Interviewer: The target is an LTXXQ motif protein from Bacteroidota, possibly just one domain of it. Its sequence: MKRKLFILGLMIFTAMSLSAQLPKFMELSPEVRAKTHTEWMITTLKLNPNLSEKIYSINLQFAKEVEPVKSDEISKFKKIKIIRNADGERLKQFKTFMTPDQVETYIQKRKELFDEERKREKESAKN

The starting design, a 65-residue minibinder: EEEEEELASASPSKWVIADIAMSSLGDLIEEYKEARGGDDDEEEEEAELDAFDEVIEMIDKLLEQ

Predicted starting complex, target first:
């Protein structure tokens, strides 16, 4: 009984040093994460705002499906599978009402943003 | 607590980038697989783990600014 509580307490102390990172991002609710992603999509892809509710619903499903990733109890392989499956389903759903060009642009724009940050990070790490 | 809300509000672009990084995991995995050229299961697993670690590290650094 106390041994399990003591071990949990020790892991929490260590986690405050190392794992403040991913749990902090995911402390934001799935609703906030989905809203943010949706607003970025509408703005970046210049989509009709009438699509906002449908896109939000799809992004909310993604955000809820990836919630388990914040747990230290599942392996990296399981986390990877959860994220990839959730994104694959999200893209299938977008394809039901977005044109192929719109879906391709979404993927390209998110990759550009990701690559820009990767480049900035590598340059900061050299300094 | 209040700092975490303020940080999210004060840096919406960092927040969007963190979410995009998580969304881009599959794309990064494919990039690593293509760059390495391996086709066995162990090389694919290493690409997946390396991509995941890069995404997590990026999110971590973004939120610590």
């Amino acid at each position: 009984m106390k041994r399990k509580l003591f071990i949990l307490g020790l892991m929490i102390f260590t986690a405050m040093s190392l794992s403040a990172q991913l749990p902090k991002f995911m402390e934001l609710s799935p609703e906030v994460r989905a809203k943010t992603h949706t607003e970025w999509m509408i703005t970046t892809l210049k989509l009709n705002p009438n699509l906002s509710e449908k896109i939000y619903s799809i992004n909310l499903q993604f955000a809820k499906e990836v919630e388990p990733v914040k747990s230290d109890e599942i392996s990296k392989f399981k986390k990877i599978k959860i994220i990839r499956n959730a994104d694959g389903e999200r893209l299938k759903q977008f394809k039901t009402f977005m044109t192929p060009d719109q879906v391709e642009t979404y993927i390209q724009k998110r990759k550009e943003l990701f690559d820009e940050e990767r480049k900035r990070e590598k340059e900061s790490a050299k300094n | 607590e209040e700092e975490e809300e303020e940080l999210a509000s004060a840096s919406p672009s960092k927040w969007v980038i963190a979410d995009i990084a998580m969304s881009s995991l599959g794309d990064l995995i494919e990039e690593y697989k293509e760059a390495r050229g391996g086709d066995d299961d162990e090389e694919e697993e290493e690409a997946e783990l390396d991509a995941f670690d890069e995404v997590i590290e990026m999110i971590d650094k973004l939120l610590e600014q």

Where does it sit?

Designer: Its two helices lie against a largely helical site, where target aromatics such as F25, W40 and F114 mix with lysines and arginines. All structures and binding outcomes here come from computation, not measurement.

Interviewer: Each trial mutates the incumbent, the best binder so far. Estimate what E4V, W15I and S23G do to binding.

Designer: They likely maintain it, so the incumbent stays. Loop position 4 makes no steady contact either way. Isoleucine at 15 keeps target L28 and trades F25 for T36, while glycine at 23 gives up hydrogen bonds to target R90 and R110. Those bonds may be dispensable, unless another mutation compensates.

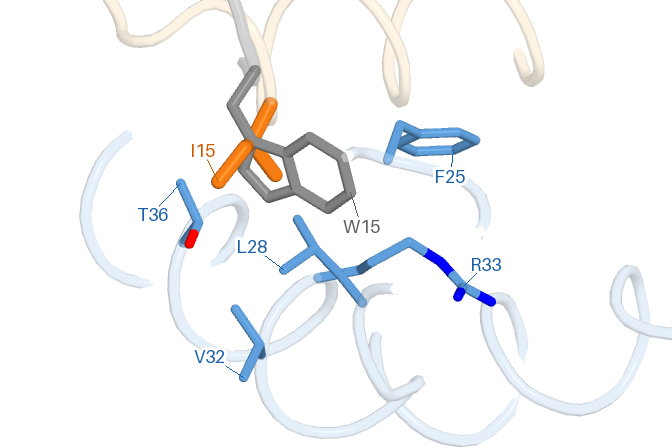
W15I beside target F25, L28 and T36, with the old side chain gray, the new one orange and target residues blue. The close-ups each come from a single predicted structure, whose polar contacts are dashed; the text counts only contacts that most of the models share.

Interviewer: Is weaker binding predicted with D19S, L28Y, E48F and K61L?

Designer: Yes, it is predicted to be much weaker. In helix 1, S19 still hydrogen-bonds to target H37 but leaves F25, and Y28 adds a bond to target R118. In helix 2, F48 trades a salt bridge with target R84 for contact with F77, and L61 only grazes target E121. Losing charged partners may outweigh the gains.

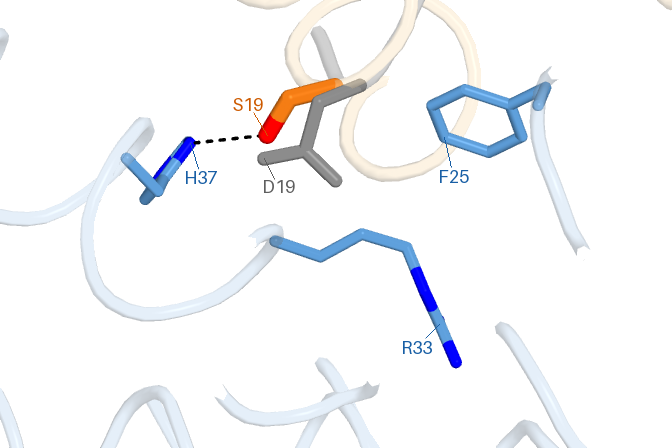
D19S with target F25, R33 and H37.

Interviewer: Claim: D27W, K33Q and F52E make a better binder. Agree?

Designer: Disagree; it is predicted to bind far worse. W27 rests on target K111 and F114 but forfeits the R110 salt bridge. E52 loses target K79 and puts a charge against nonpolar I80, plausibly a poor substitute for a ring. Q33 removes a like-charge encounter with target R84, without rescuing the variant.

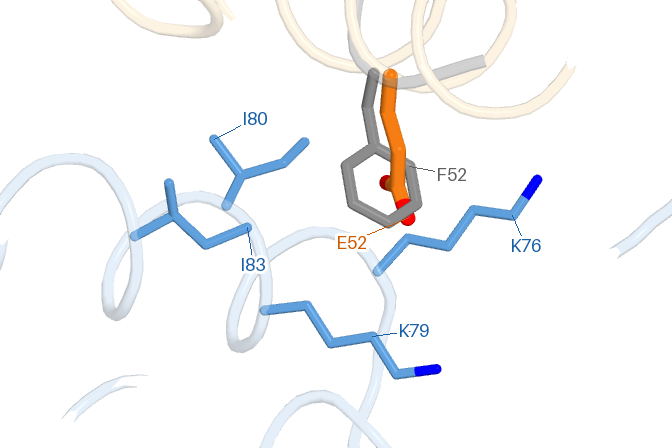
F52E among target K76, K79, I80 and I83.

Interviewer: Tell me whether E30Q, Y32F, E48A and L49D affect binding.

Designer: They seem to: predicted binding weakens sharply. Q30 and A48 remove the salt bridges to target R84, and D49 loses the target F77 contact that suited leucine. Position 32 stays at the fringe. Both lost charge pairing and lost packing could contribute.

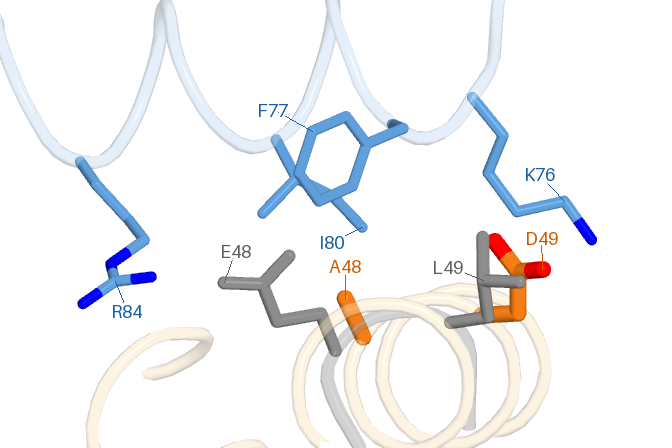
L49D and E48A near target K76, F77 and R84.

Interviewer: Your estimate for D19Y, I20N and K61N?

Designer: They likely impair binding. Y19 lies against target R33, H37 and F62 but lacks aspartate's hydrogen bond to H37. N20 keeps isoleucine's neighbours, target W40, R110 and L113, though a polar amide probably suits that greasy patch less. N61 slips away from target E121.

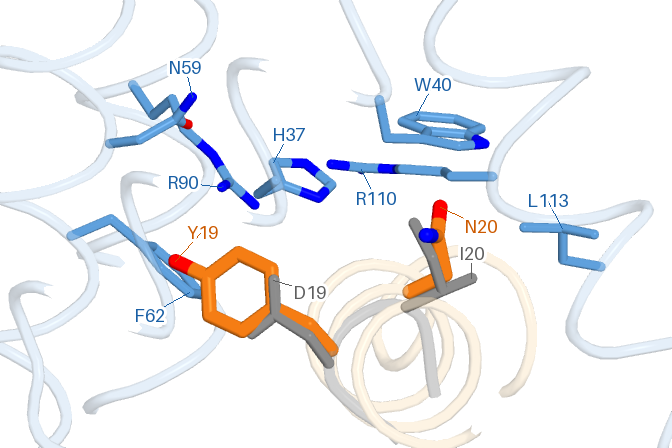
D19Y and I20N with target H37, W40, F62, R110 and L113.

Interviewer: Should we expect S24K, E30S, E45M and F52Q to bind less well?

Designer: Yes, the variant is expected to bind far less well, and no reliable pose emerges, so the new contacts are unknown. The original residues meet target F114, R84, F77 and the K76 to I80 stretch, respectively. Lysine may be too long for position 24, but that is conjecture.

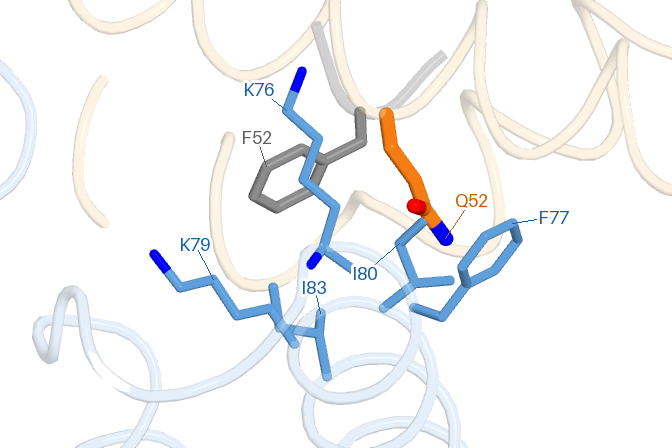
F52Q, laid onto the earlier design's pose, near target K76, K79 and I80.

Interviewer: Suppose I claim that E4W, I17H, S24T and E54W improve on the incumbent.

Designer: I disagree; modelled binding is far worse. H17 keeps target L113 but loses E117, T24 moves from target F114 to R110, and W54 abandons the salt bridge to target R118. W4 has no steady partner. The losses cluster on one target helix, suggesting a poorer fit there.

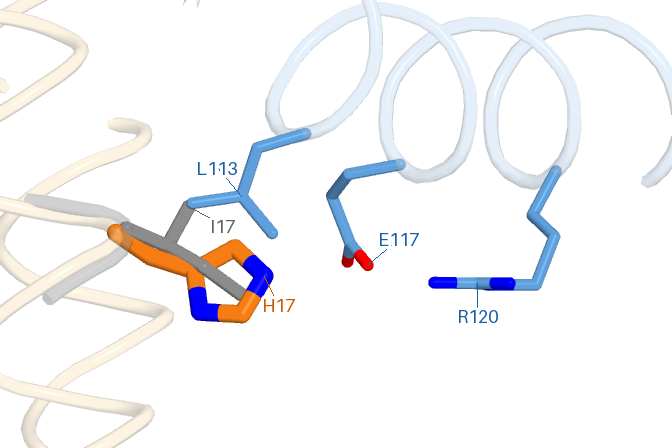
I17H beside target L113, E117 and R120.

Interviewer: Do D27E, L28Q and D60H affect binding?

Designer: They don't appear to in the prediction, and aren't kept. E27 preserves the salt bridge to target R110 and reaches I107, though it nears like-charged D87. Q28 stays on target F114 and hydrogen-bonds to R118. H60 still touches target Q21, minus a hydrogen bond. Gains and losses may cancel.

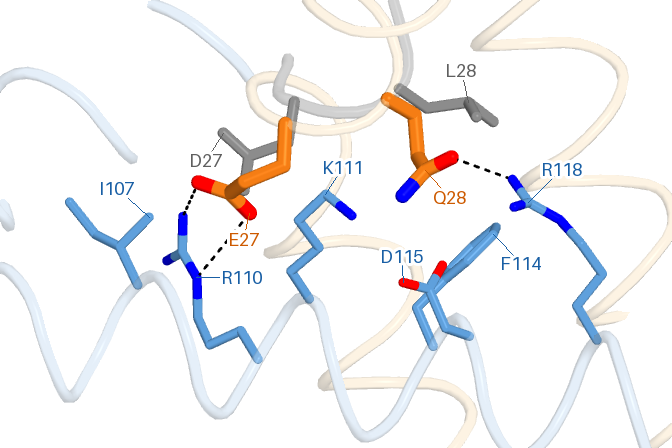
D27E and L28Q with target I107, R110, F114 and R118.

Interviewer: Estimate the effect of E4T, E30V and E45D.

Designer: Binding likely holds level, leaving the incumbent in place. T4 makes no steady contact, and D45 meets target F77 as glutamate does. V30 drops its salt bridge to target R84, which suggests that this bridge is expendable, at least with binder E48 still present.

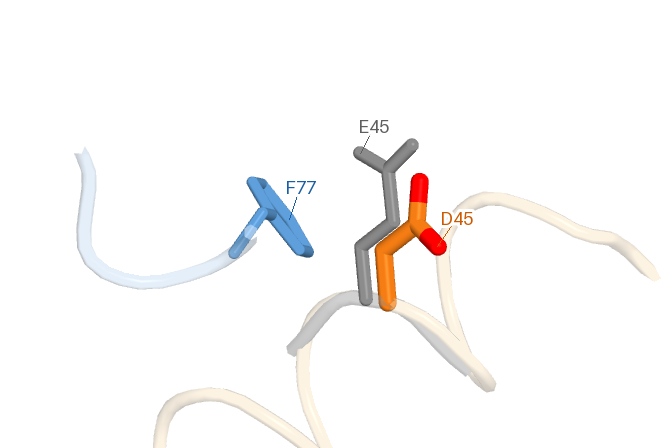
E45D beside target F77.

Interviewer: Is weaker binding expected from E4V, K14R and L63M?

Designer: No, better binding is predicted, and this becomes the incumbent. Positions 4 and 14 have no steady target contact before or after. M63 lies on target K24 and F25, like leucine. Flexible methionine might fit better, but the contacts don't explain the gain.

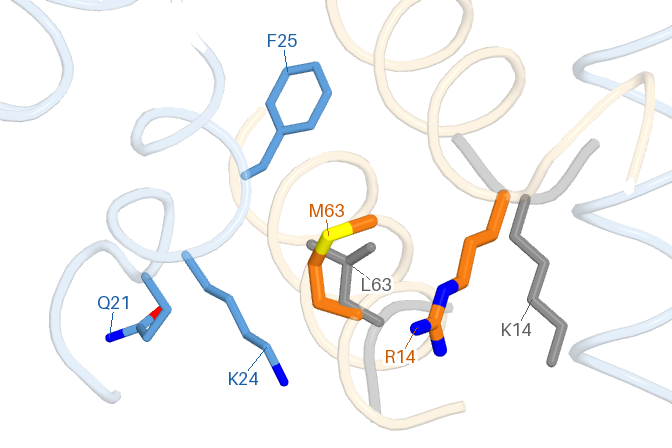
L63M and K14R, with target Q21, K24 and F25.

Interviewer: Claim: adding A18L, I20N and E30Q gives a better binder.

Designer: Disagree; it is expected to be far worse. L18 loses alanine's contact with target F25, perhaps for lack of room. N20 hydrogen-bonds to target H37 but leaves W40 and F114, and Q30 loses target R84. A hydrogen bond seems poor payment for aromatic contacts.

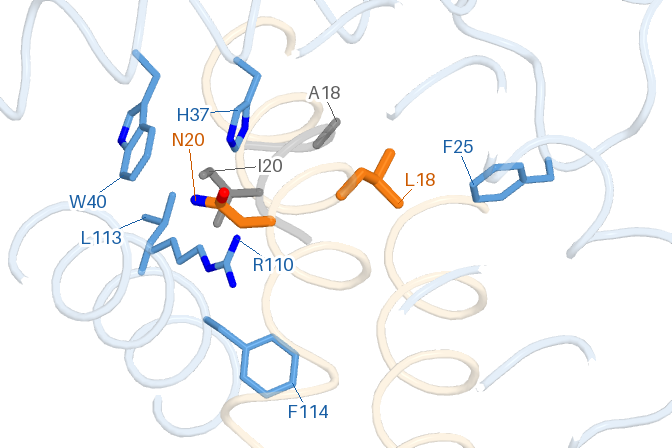
I20N and A18L with target F25, H37, W40 and F114.

Interviewer: Tell me whether V16M, A18L, S24V and E54I matter.

Designer: They seem to: modelled binding falls steeply. M16 stays on target W40, V24 adds target R110 and K111, and I54 replaces the target R118 salt bridge with nonpolar contact. The pose shifts, and binder L18, I59 and M63 all lose target F25. Extra bulk may be displacing the binder.

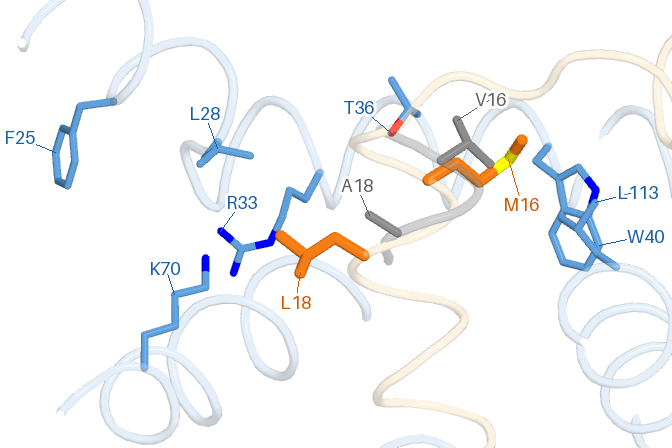
V16M and A18L near target F25, L28, R33 and W40.

Interviewer: How would you estimate V16T, A18R and E54R?

Designer: They likely impair binding badly. T16 keeps target W40. R18 touches target F25 but brings positive charge near R33, while R54 loses target R118. Repulsion from the target's arginines is a reasonable inference.

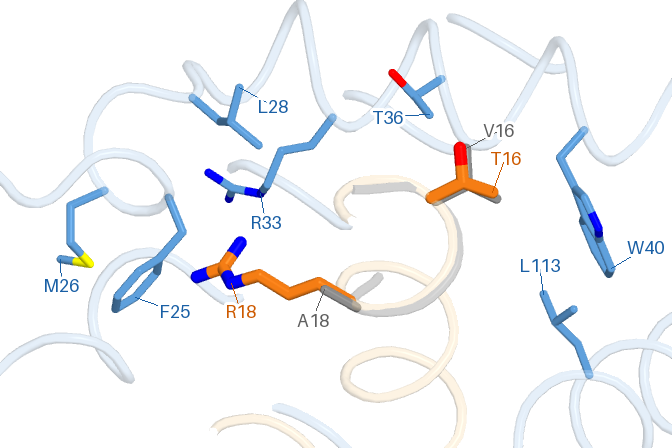
V16T and A18R near target F25, R33 and W40.

Interviewer: Is weaker binding predicted for L25K, E54D and K61R?

Designer: Yes, modelled binding is much weaker, with no trustworthy pose to inspect. Binder L25 ordinarily nestles against target I80 and I83, where lysine's charge would probably be unwelcome. The other mutations keep their charges but could disturb pairing with target R118 and E121.

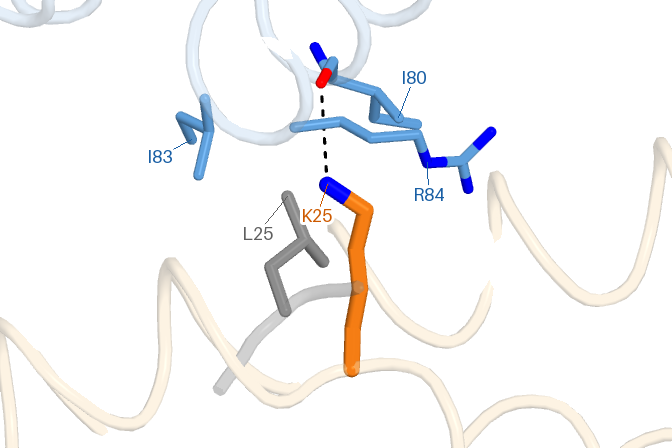
L25K with target I80, I83 and R84.

Interviewer: Agree or disagree: I20A, M22L and F52Q are predicted to bind better.

Designer: Disagree; the prediction is far worse. A20 falls short of target W40 and F114, and L22 keeps target I83 but loses V66. Q52 hydrogen-bonds to the backbone of target K76 but leaves K79. Salt bridges to target R110 and R84 also vanish. Thinner hydrophobic packing may be responsible.

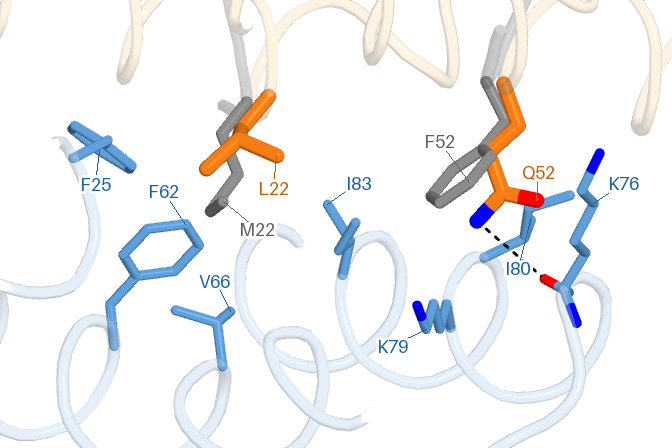
F52Q and M22L with target V66, K76, K79, I80 and I83.

Interviewer: Do S11A, S13M, I17L and M22L change binding?

Designer: They seem to: predicted binding improves, making this the incumbent. Loop residue A11 brushes target T36, position 13 remains without a steady partner, and L17 retains target L113 and E117. L22 keeps target I83 and exchanges V66 for F62, while binder W15 gains target V32. No mutation is isolated, but M22L now looks a less likely culprit in the previous trial.

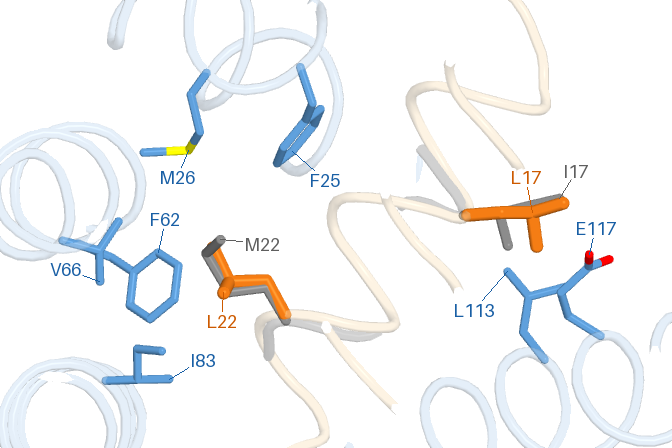
M22L and I17L with target F62, V66, I83, L113 and E117.

Interviewer: Estimate what A18M, Y32D, E54W and K61S do.

Designer: They likely impair binding severely. M18 loses target F25, as does neighbouring binder D19. W54 lies on target F114 and R118 but cannot form a salt bridge. D32 drifts from target R118, and S61 hydrogen-bonds to target E121. Again, crowding at 18 and lost charge at 54 are plausible causes.

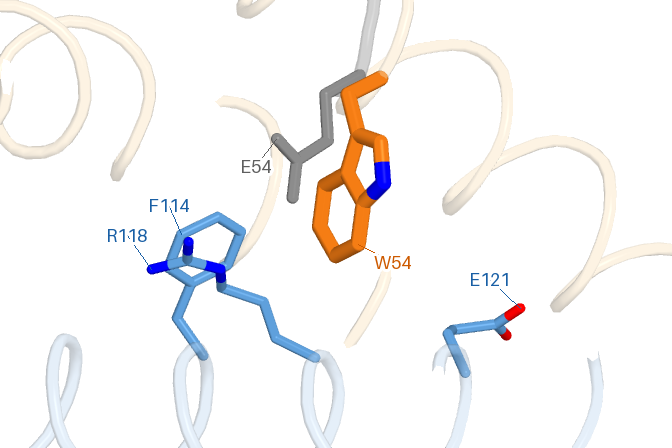
E54W beside target F114, R118 and E121.

Interviewer: Which design is best overall?

Designer: The one carrying E4V, S11A, S13M, K14R, I17L, M22L and L63M, predicted to bind better than the start, with a confidently modelled interface. Its sequence: EEEVEELASAAPMRWVLADIALSSLGDLIEEYKEARGGDDDEEEEEAELDAFDEVIEMIDKLMEQ

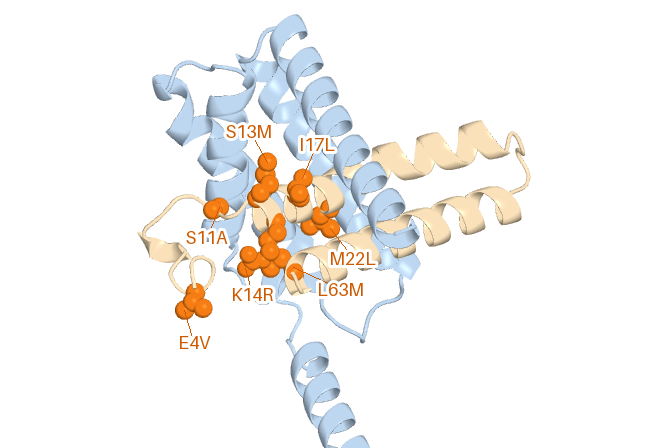
The final complex, target pale blue and binder pale orange, with side chains that differ from the start as orange spheres.

Interviewer: What does this target want from a binder?

Designer: The predictions favor a hydrophobic face edged with acids, though grouped mutations leave each position's role inferred. On the binder, that means I20 against target W40 and F114, L25 and F52 against target I80, and leucine or methionine at 22 and 63. Small residues suit 18, by target F25, and 24, by target F114. Acids suit 19, 27 and 54, facing target H37, R110 and R118, while 30 seems more forgiving. The predictions argue against bulk at 18 and 24, polar replacements at 20, 25 and 52, and positive charge beside the target's arginines.